Q: Which surface of the target does this nanobody cover? The target is a MIP18 family-like domain-containing protein from Furfurilactobacillus, possibly just one domain of it.

Target sequence: MDELDQVSIYNSTITRVMECLSHVVDPELGVDVINLGLIYDVKINDRNCDIEMTLTNMGCPCANELVANVKRVVRTLYELDNVTVNLVSTPVWTRERMTRIARISLGV

Starting nanobody: QVQLQESGGGLVQAGGSLRLSCAASGRSFGTRGMGWFRQAPGKEREFVATIGAIGSTTYYTDSVKGRFTISRDNAKNTVYLQMNSLKPDDTAVYYCAASRLLNGDSPRPSEYDYWGQGTQVTVSS

Modelled complex:
């Protein structure tokens, strides 16, 4: 398997992770974490997936449940053994990170 | 981190069709929104279409709606622009771009960190 095939496989697996994450909805806003721009990074090393994410408000009491849901949906992928979620406050989330469709849906 | 190369441009008669391809490399393709932009001689680069990382969301500039279709195949690390009913006003160099933000879909060129070299599309009357 050459380097280009390895990159293609990596990006296909990342796409499946992103598809899983699109089902995780922020309960206050009713928009999924991908469209809200809450996922800052997704990396796979071997069979370990490391996700960096934030919240629209770092004081949200929903933080633990949202993180747990992120882990739960991504763990369903057969390509992965472990999923780690790192909740970060930097860079600060702003509404510019939302997709255009999410901004329209929320009226912002 | 992502390298982009466009292909599929050429000369075509008005009313004709072309399909542009953008081959991507690197490990960031699957998380990036992608866009097509174009630049005619003496004009600023303008937005044509965007597609989200998952491929389910698209957005088009008004002048190409109903004629152009953006799509992506993440397994092949490729983004496409199917251009139908071409008009002389579509003549431009077409550029593929990858968003600065994860899953970004902005029509603004400043929101894109990676750009291809461009492919020329010429539509004759």
């Amino acid at each position: 398997m050459d380097e280009l095939d390895q990159v293609s496989i990596y990006n296909s697996t990342i796409t499946r992770v992103m598809e899983c994450l699109s089902h995780v909805v922020d309960p206050e806003l009713g928009v999924d974490v991908i469209n809200l721009g809450l996922i800052y990074d997704v990396k796979i090393n071997d069979r370990n997936c490391d996700i960096e994410m934030t919240l629209t408000n770092m004081g949200c009491p929903c933080a633990n449940e949202l993180v747990a849901n992120v882990k739960r949906v991504v763990r369903t992928l057969y390509e992965l053994d472990n999923v780690t979620v790192n909740l970060v406050s930097t860079p600060v989330w702003t509404r510019e990170r939302m997709t255009r469709i999410a901004r329209i849906s929320l009226g912002v | 981190q992502v390298q982009l190369q466009e292909s599929g441009g050429g000369l075509v008669q008005a009313g004709g069709s072309l399909r542009l391809s953008c081959a991507a490399s690197g490990r960031s393709f699957g998380t990036r929104g992608m866009g097509w932009f174009r630049q005619a001689p003496g004009k600023e680069r303008e937005f044509v279409a965007t597609i989200g990382a998952i491929g389910s969301t698209t957005y088009y500039t008004d002048s190409v709606k109903g004629r152009f279709t953006i799509s992506r195949d993440n397994a092949k690390n490729t983004v496409y622009l199917q251009m139908n009913s071409l008009k002389p006003d579509d003549t431009a160099v077409y550029y593929c771009a990858a968003s600065r933000l994860l899953n970004g879909d902005s029509p603004r060129p400043s929101e894109y960190d990676y750009w291809g070299q461009g492919t020329q599309v010429t539509v004759s009357s």

A: It covers one face of the target's first helix, from V7 to S22, the neighboring stretch from I34 to V42, and a patch from E96 to I101. CDR1 and nearby framework residues lie along the helix, CDR2 reaches target M18 and I101, and CDR3 spans the other two regions. Numbering is sequential along each chain, not an antibody scheme. All structures and binding effects here are computed, and none is measured.

Q: What does the replacement N103Q do in the binder's CDR3?

A: Predicted binding is reduced. The longer amide still rests against target I34 and also reaches T99, but binder F29 and G30 lose their backbone hydrogen bonds to target N11, and binder L102 leaves target M18. The extra length may shift how the nanobody sits. The starting design remains the parent, the best so far, on which each variant is built.

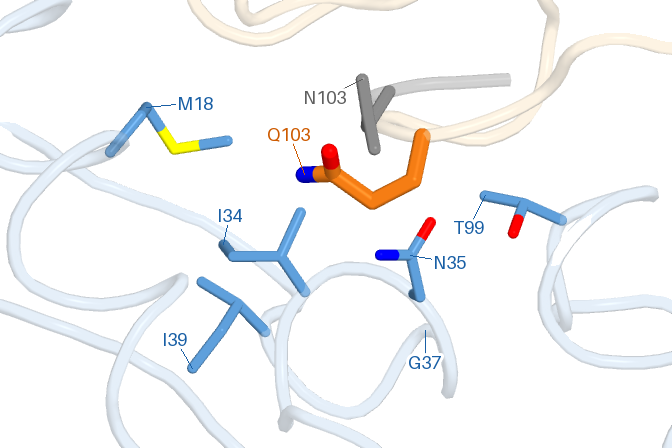
N103Q near target I34 and T99, with the old side chain gray, the new one orange and target residues blue. The close-ups each come from a single predicted structure, whose polar contacts are dashed; the text counts only contacts that most of the models share.

Q: What about G30R in CDR1 with L101F in CDR3?

A: The modelled interface deteriorates sharply, so neither is kept. Binder G30 had a backbone hydrogen bond to target N11, whereas arginine only grazes I14. Binder G26 and F29 also lose their bonds to N11, and N74 its bond to target T15. Phenylalanine lies against target R97 much as leucine did. Crowding at position 30 is plausible, though the pair cannot be separated.

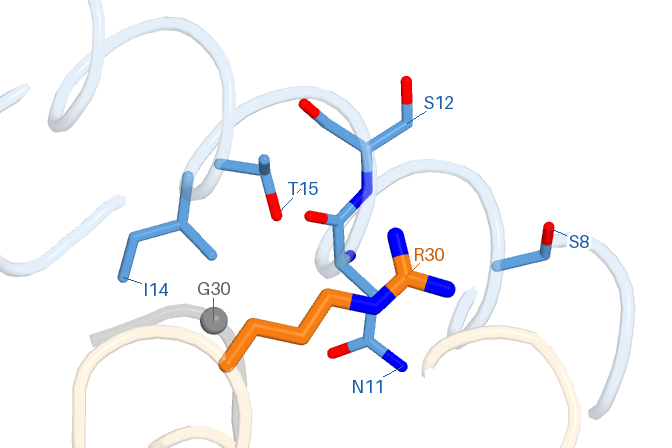
G30R beside target N11, I14 and T15.

Q: And R27K in CDR1 with L102V in CDR3?

A: This variant is a better predicted binder and becomes the parent. Lysine keeps arginine's positive charge and its contact with target Y10. Valine retains the hydrophobic contacts with target M18 and I39 while exchanging D41 for Y40, so a compact side chain may suit that spot. The gain comes even though binder F29 loses its bond to target N11 and binder R100 nears the positive target R97. Neither replacement can be credited alone.

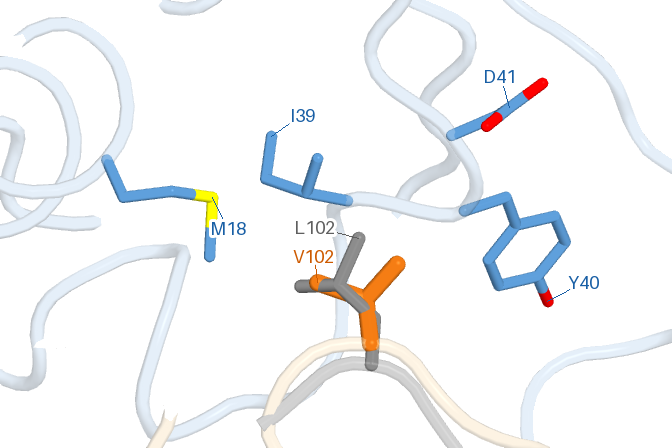
L102V among target M18, I39, Y40 and D41.

Q: How does the binder's CDR3 respond to R100N?

A: The replacement is computed to be unfavorable, and arginine stays. Asparagine removes the potential repulsion with target R97 and makes no lasting contact of its own. That would ordinarily seem helpful, so the contacts do not explain the result.

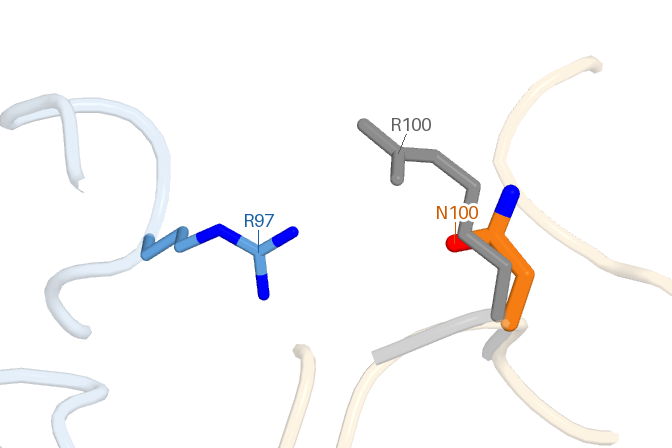
R100N with target R97.

Q: What happens with S28G in CDR1?

A: Predicted binding is improved, and the glycine is carried forward. Serine had no persistent contact, while glycine brushes target Y10 and N11. Binder N74, in the framework, trades its hydrogen bond to target T15 for simple packing. Glycine allows backbone angles that other residues resist, which may let the loop settle against the helix.

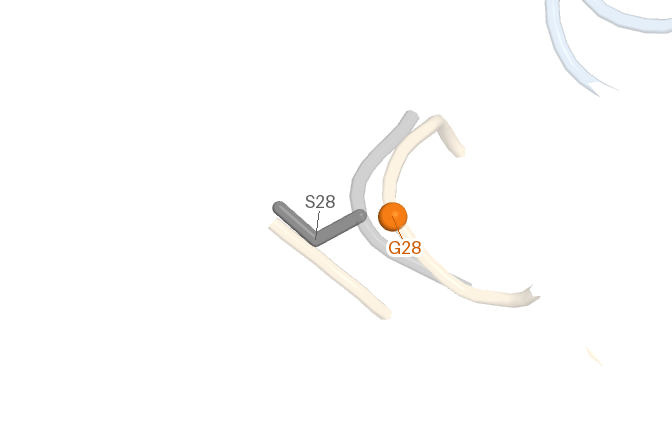
S28G, with no target residue near enough to be drawn.

Q: What is the effect of D105Q in CDR3?

A: Predicted binding is essentially unchanged, so the parent stands. Aspartate sat against target T99 and R100 and hydrogen-bonded to the backbone of R100. Glutamine only skims T99, which suggests that neither that bond nor the negative charge is indispensable.

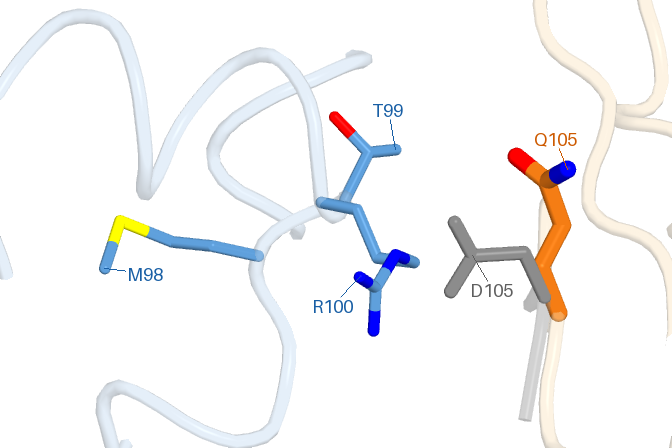
D105Q beside target M98, T99 and R100.

Q: What about G26F in CDR1?

A: The modelled interface improves, making this the new parent. Position 26 keeps its backbone hydrogen bond to target N11, and binder F29 regains its own. Binder N103 adds a bond to the backbone of target I34, while binder I54 loses touch with target E19. The ring makes no clear contact itself, so it may act by steadying the loop's shape.

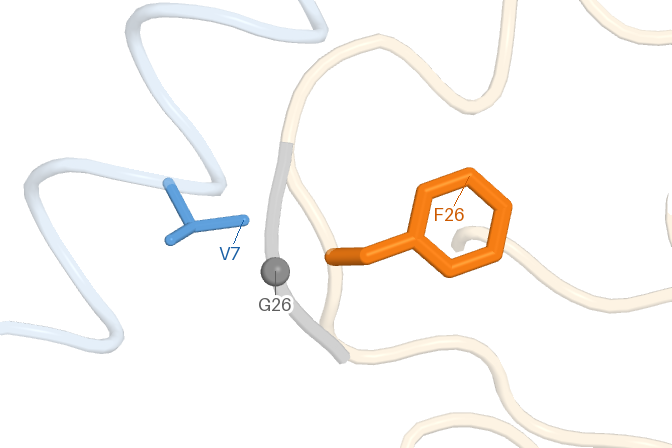
G26F with target V7.

Q: How does S106R in CDR3 fare?

A: It gives a poorer predicted binder and is dropped. Serine made no regular contact. Arginine reaches target E96 but also brings its charge near target R103, and that repulsion may outweigh the new contact.

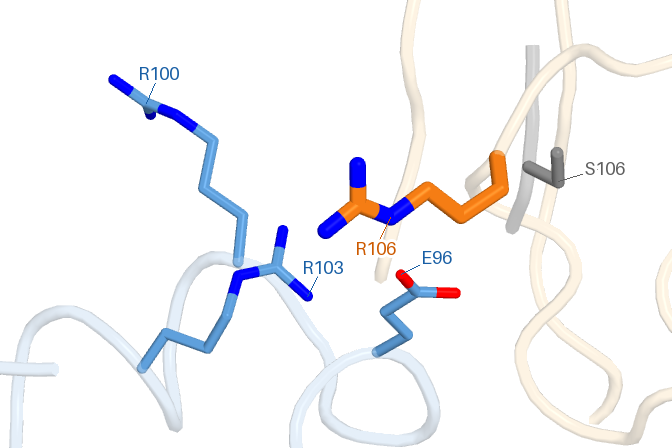
S106R near target E96, R100 and R103.

Q: And G28R in CDR1 with D105H in CDR3?

A: Together they are computed to be strongly unfavorable, and both are discarded. Arginine keeps the backbone bond to target N11 that G28 makes in this parent. It also lies against target Y10, I14 and K43 and forms a salt bridge with D41, although K43 shares its charge. Histidine swaps the bond to target R100's backbone for one to M98's, and touches T99. Binder T31 and V102 gain contacts with target V42 and Y40, respectively. So many additions do little to explain the decline. Repulsion or lost glycine flexibility could contribute, but so could the histidine.

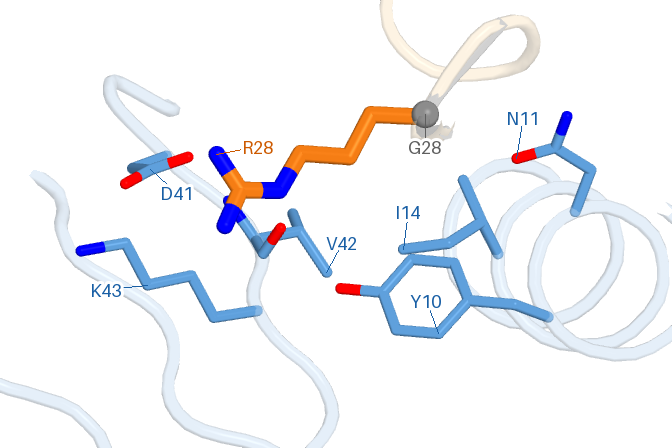
G28R among target Y10, N11, I14, D41 and K43.

Q: What does I54M do in CDR2?

A: Predicted binding stays about level, and isoleucine is retained. Both hydrophobic side chains lie against target M18 and S22, so either shape appears to fit. Binder N103 loses its bond to target I34 without evident cost.

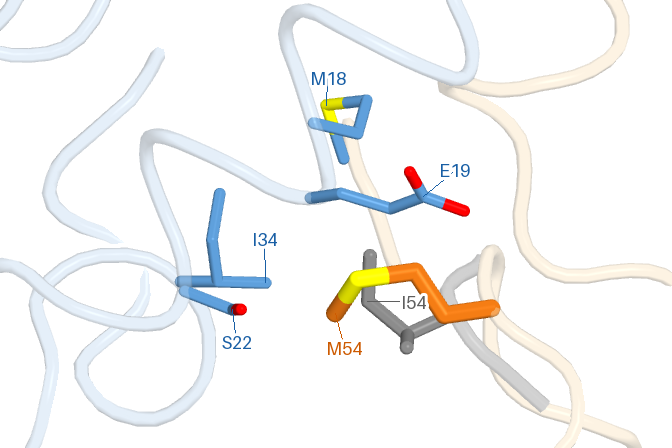
I54M beside target M18, E19 and S22.

Q: What about G30F in CDR1 with L101R in CDR3?

A: Predicted binding is greatly reduced, and the parent stays. Glycine lightly touched target I14, T15 and M18, whereas phenylalanine lies against N11. At binder position 101, leucine's faint contact with target R97 becomes a closer one between positive side chains. Binder I54 leaves target S22, and N103 loses its bond to target I34. Bulk at 30, repulsion at 101 or both could be responsible.

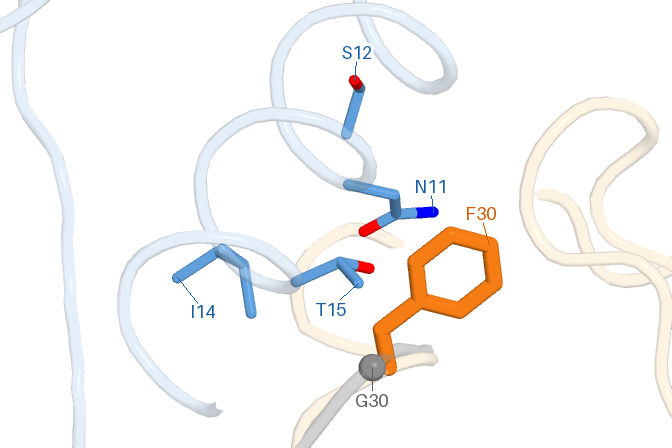
G30F beside target N11, I14 and T15.

Q: How do T31Y in CDR1 and S106G in CDR3 turn out?

A: The modelled interface deteriorates, so neither is carried forward. Tyrosine keeps threonine's contacts with target I14 and M18 and extends to V42, while position 106 stays clear of the target as serine or glycine. Again, binder I54 parts from target S22 and N103's bond to target I34 disappears. The ring may displace its neighbors, or glycine may loosen CDR3.

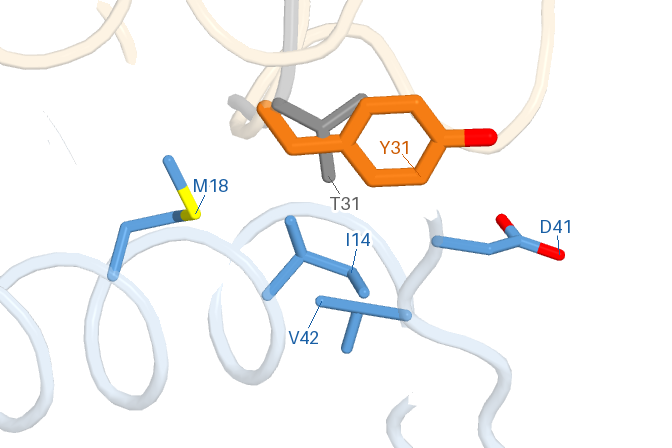
T31Y among target I14, M18, D41 and V42.

Q: What follows from Y59S in CDR2?

A: The replacement is computed to be roughly neutral and is not adopted. Tyrosine lay against target R100, and serine hydrogen-bonds to it instead. This exposed arginine seems to accept either kind of partner.

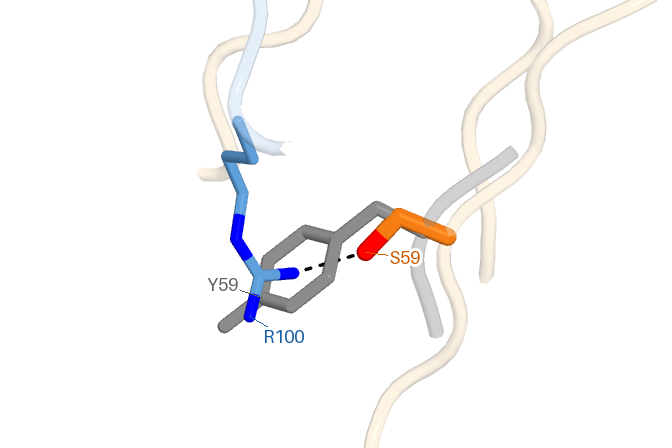
Y59S with target R100.

Q: And G30S in CDR1?

A: Predicted binding hardly moves, so glycine stays. Serine turns a glancing approach into packing against target I14 and T15, with hydrogen bonds to T15 and the backbone of N11. Meanwhile, binder T31 loses target I14. There appears to be room for a small side chain, though filling it brings no net gain.

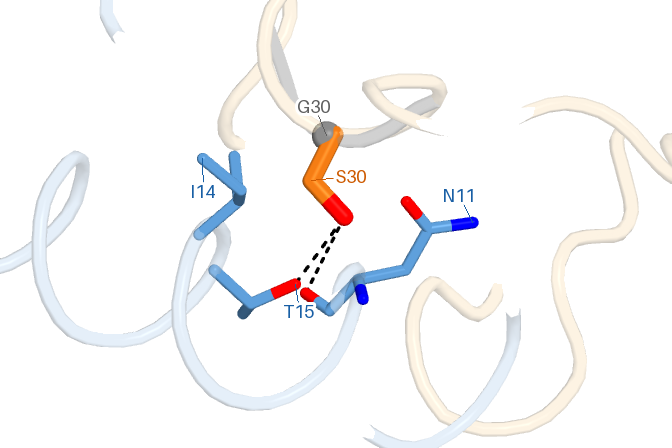
G30S beside target N11, I14 and T15.

Q: What does F26P do in CDR1?

A: It makes a far poorer predicted binder and is rejected. Proline only brushes target V7 and N11. The backbone bonds to N11 from binder positions 26, 28 and 29 vanish, as does binder K27's contact with target Y10. Binder I54 returns to target E19 and N74 to its bond with target T15, while binder R100 approaches target R97. Proline lacks a backbone NH and restricts the chain, so it probably disrupts the loop shape that grips N11.

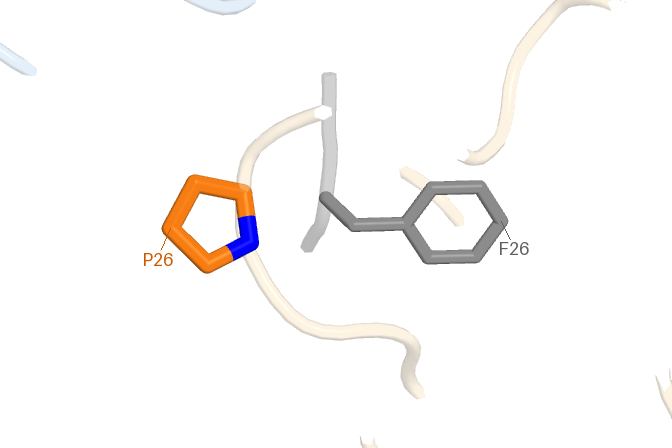
F26P, with no target residue near enough to be drawn.

Q: What about R108Y in CDR3?

A: Predicted binding is about the same, and the parent is kept. Arginine just grazed target E96, and tyrosine makes no sustained contact, so this position seems peripheral.

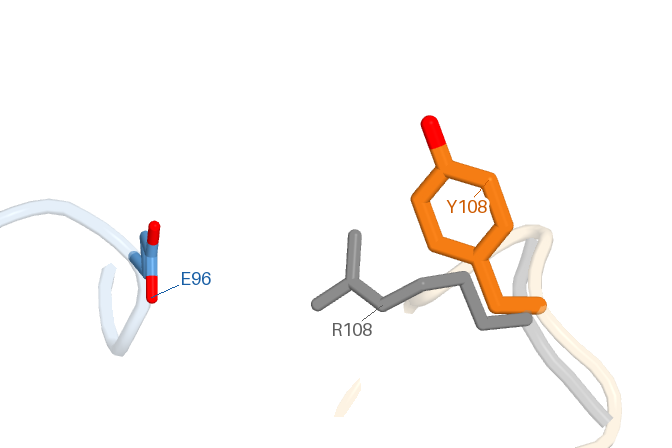
R108Y with target E96.

Q: Which design comes out best overall?

A: The one carrying G26F, R27K, S28G and L102V. It is a far better predicted binder than the start, and its interface is modelled with confidence.

Final nanobody: QVQLQESGGGLVQAGGSLRLSCAASFKGFGTRGMGWFRQAPGKEREFVATIGAIGSTTYYTDSVKGRFTISRDNAKNTVYLQMNSLKPDDTAVYYCAASRLVNGDSPRPSEYDYWGQGTQVTVSS

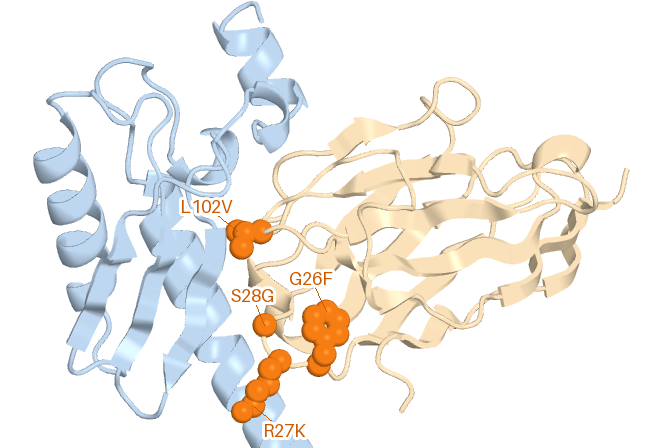
The whole final complex, with the target pale blue, the binder pale orange and the side chains that differ from the start as orange spheres.

Q: What does this target want from a binder?

A: The predictions favor a CDR1 whose backbone wraps target N11, with hydrogen bonds from binder positions 26, 28 and 29, joined by framework N77. Phenylalanine at 26 and glycine at 28 suit that arrangement, with K27 against target V7 and Y10. Binder position 30 accepts glycine or serine, T31 covers target I14 and M18, and N74 rests on target T15.

Elsewhere, they favor modest hydrophobic side chains: isoleucine or methionine at binder 54 against target M18, and valine at 102, introduced together with K27, against target I39. Asparagine is preferred to glutamine at binder 103, beside target I34, and arginine to asparagine at binder 100. Binder T57 meets target I101, while positions 59 and 105, near target R100, tolerated serine and glutamine, respectively.

The predictions argue against proline at binder 26 and arginine at 106, near target R103. Large side chains at binder 28, 30, 31 and 101 also warrant caution, though each appeared only alongside another replacement. Added contacts alone do not ensure better predicted binding, and preserving the backbone fit around target N11 appears to matter more.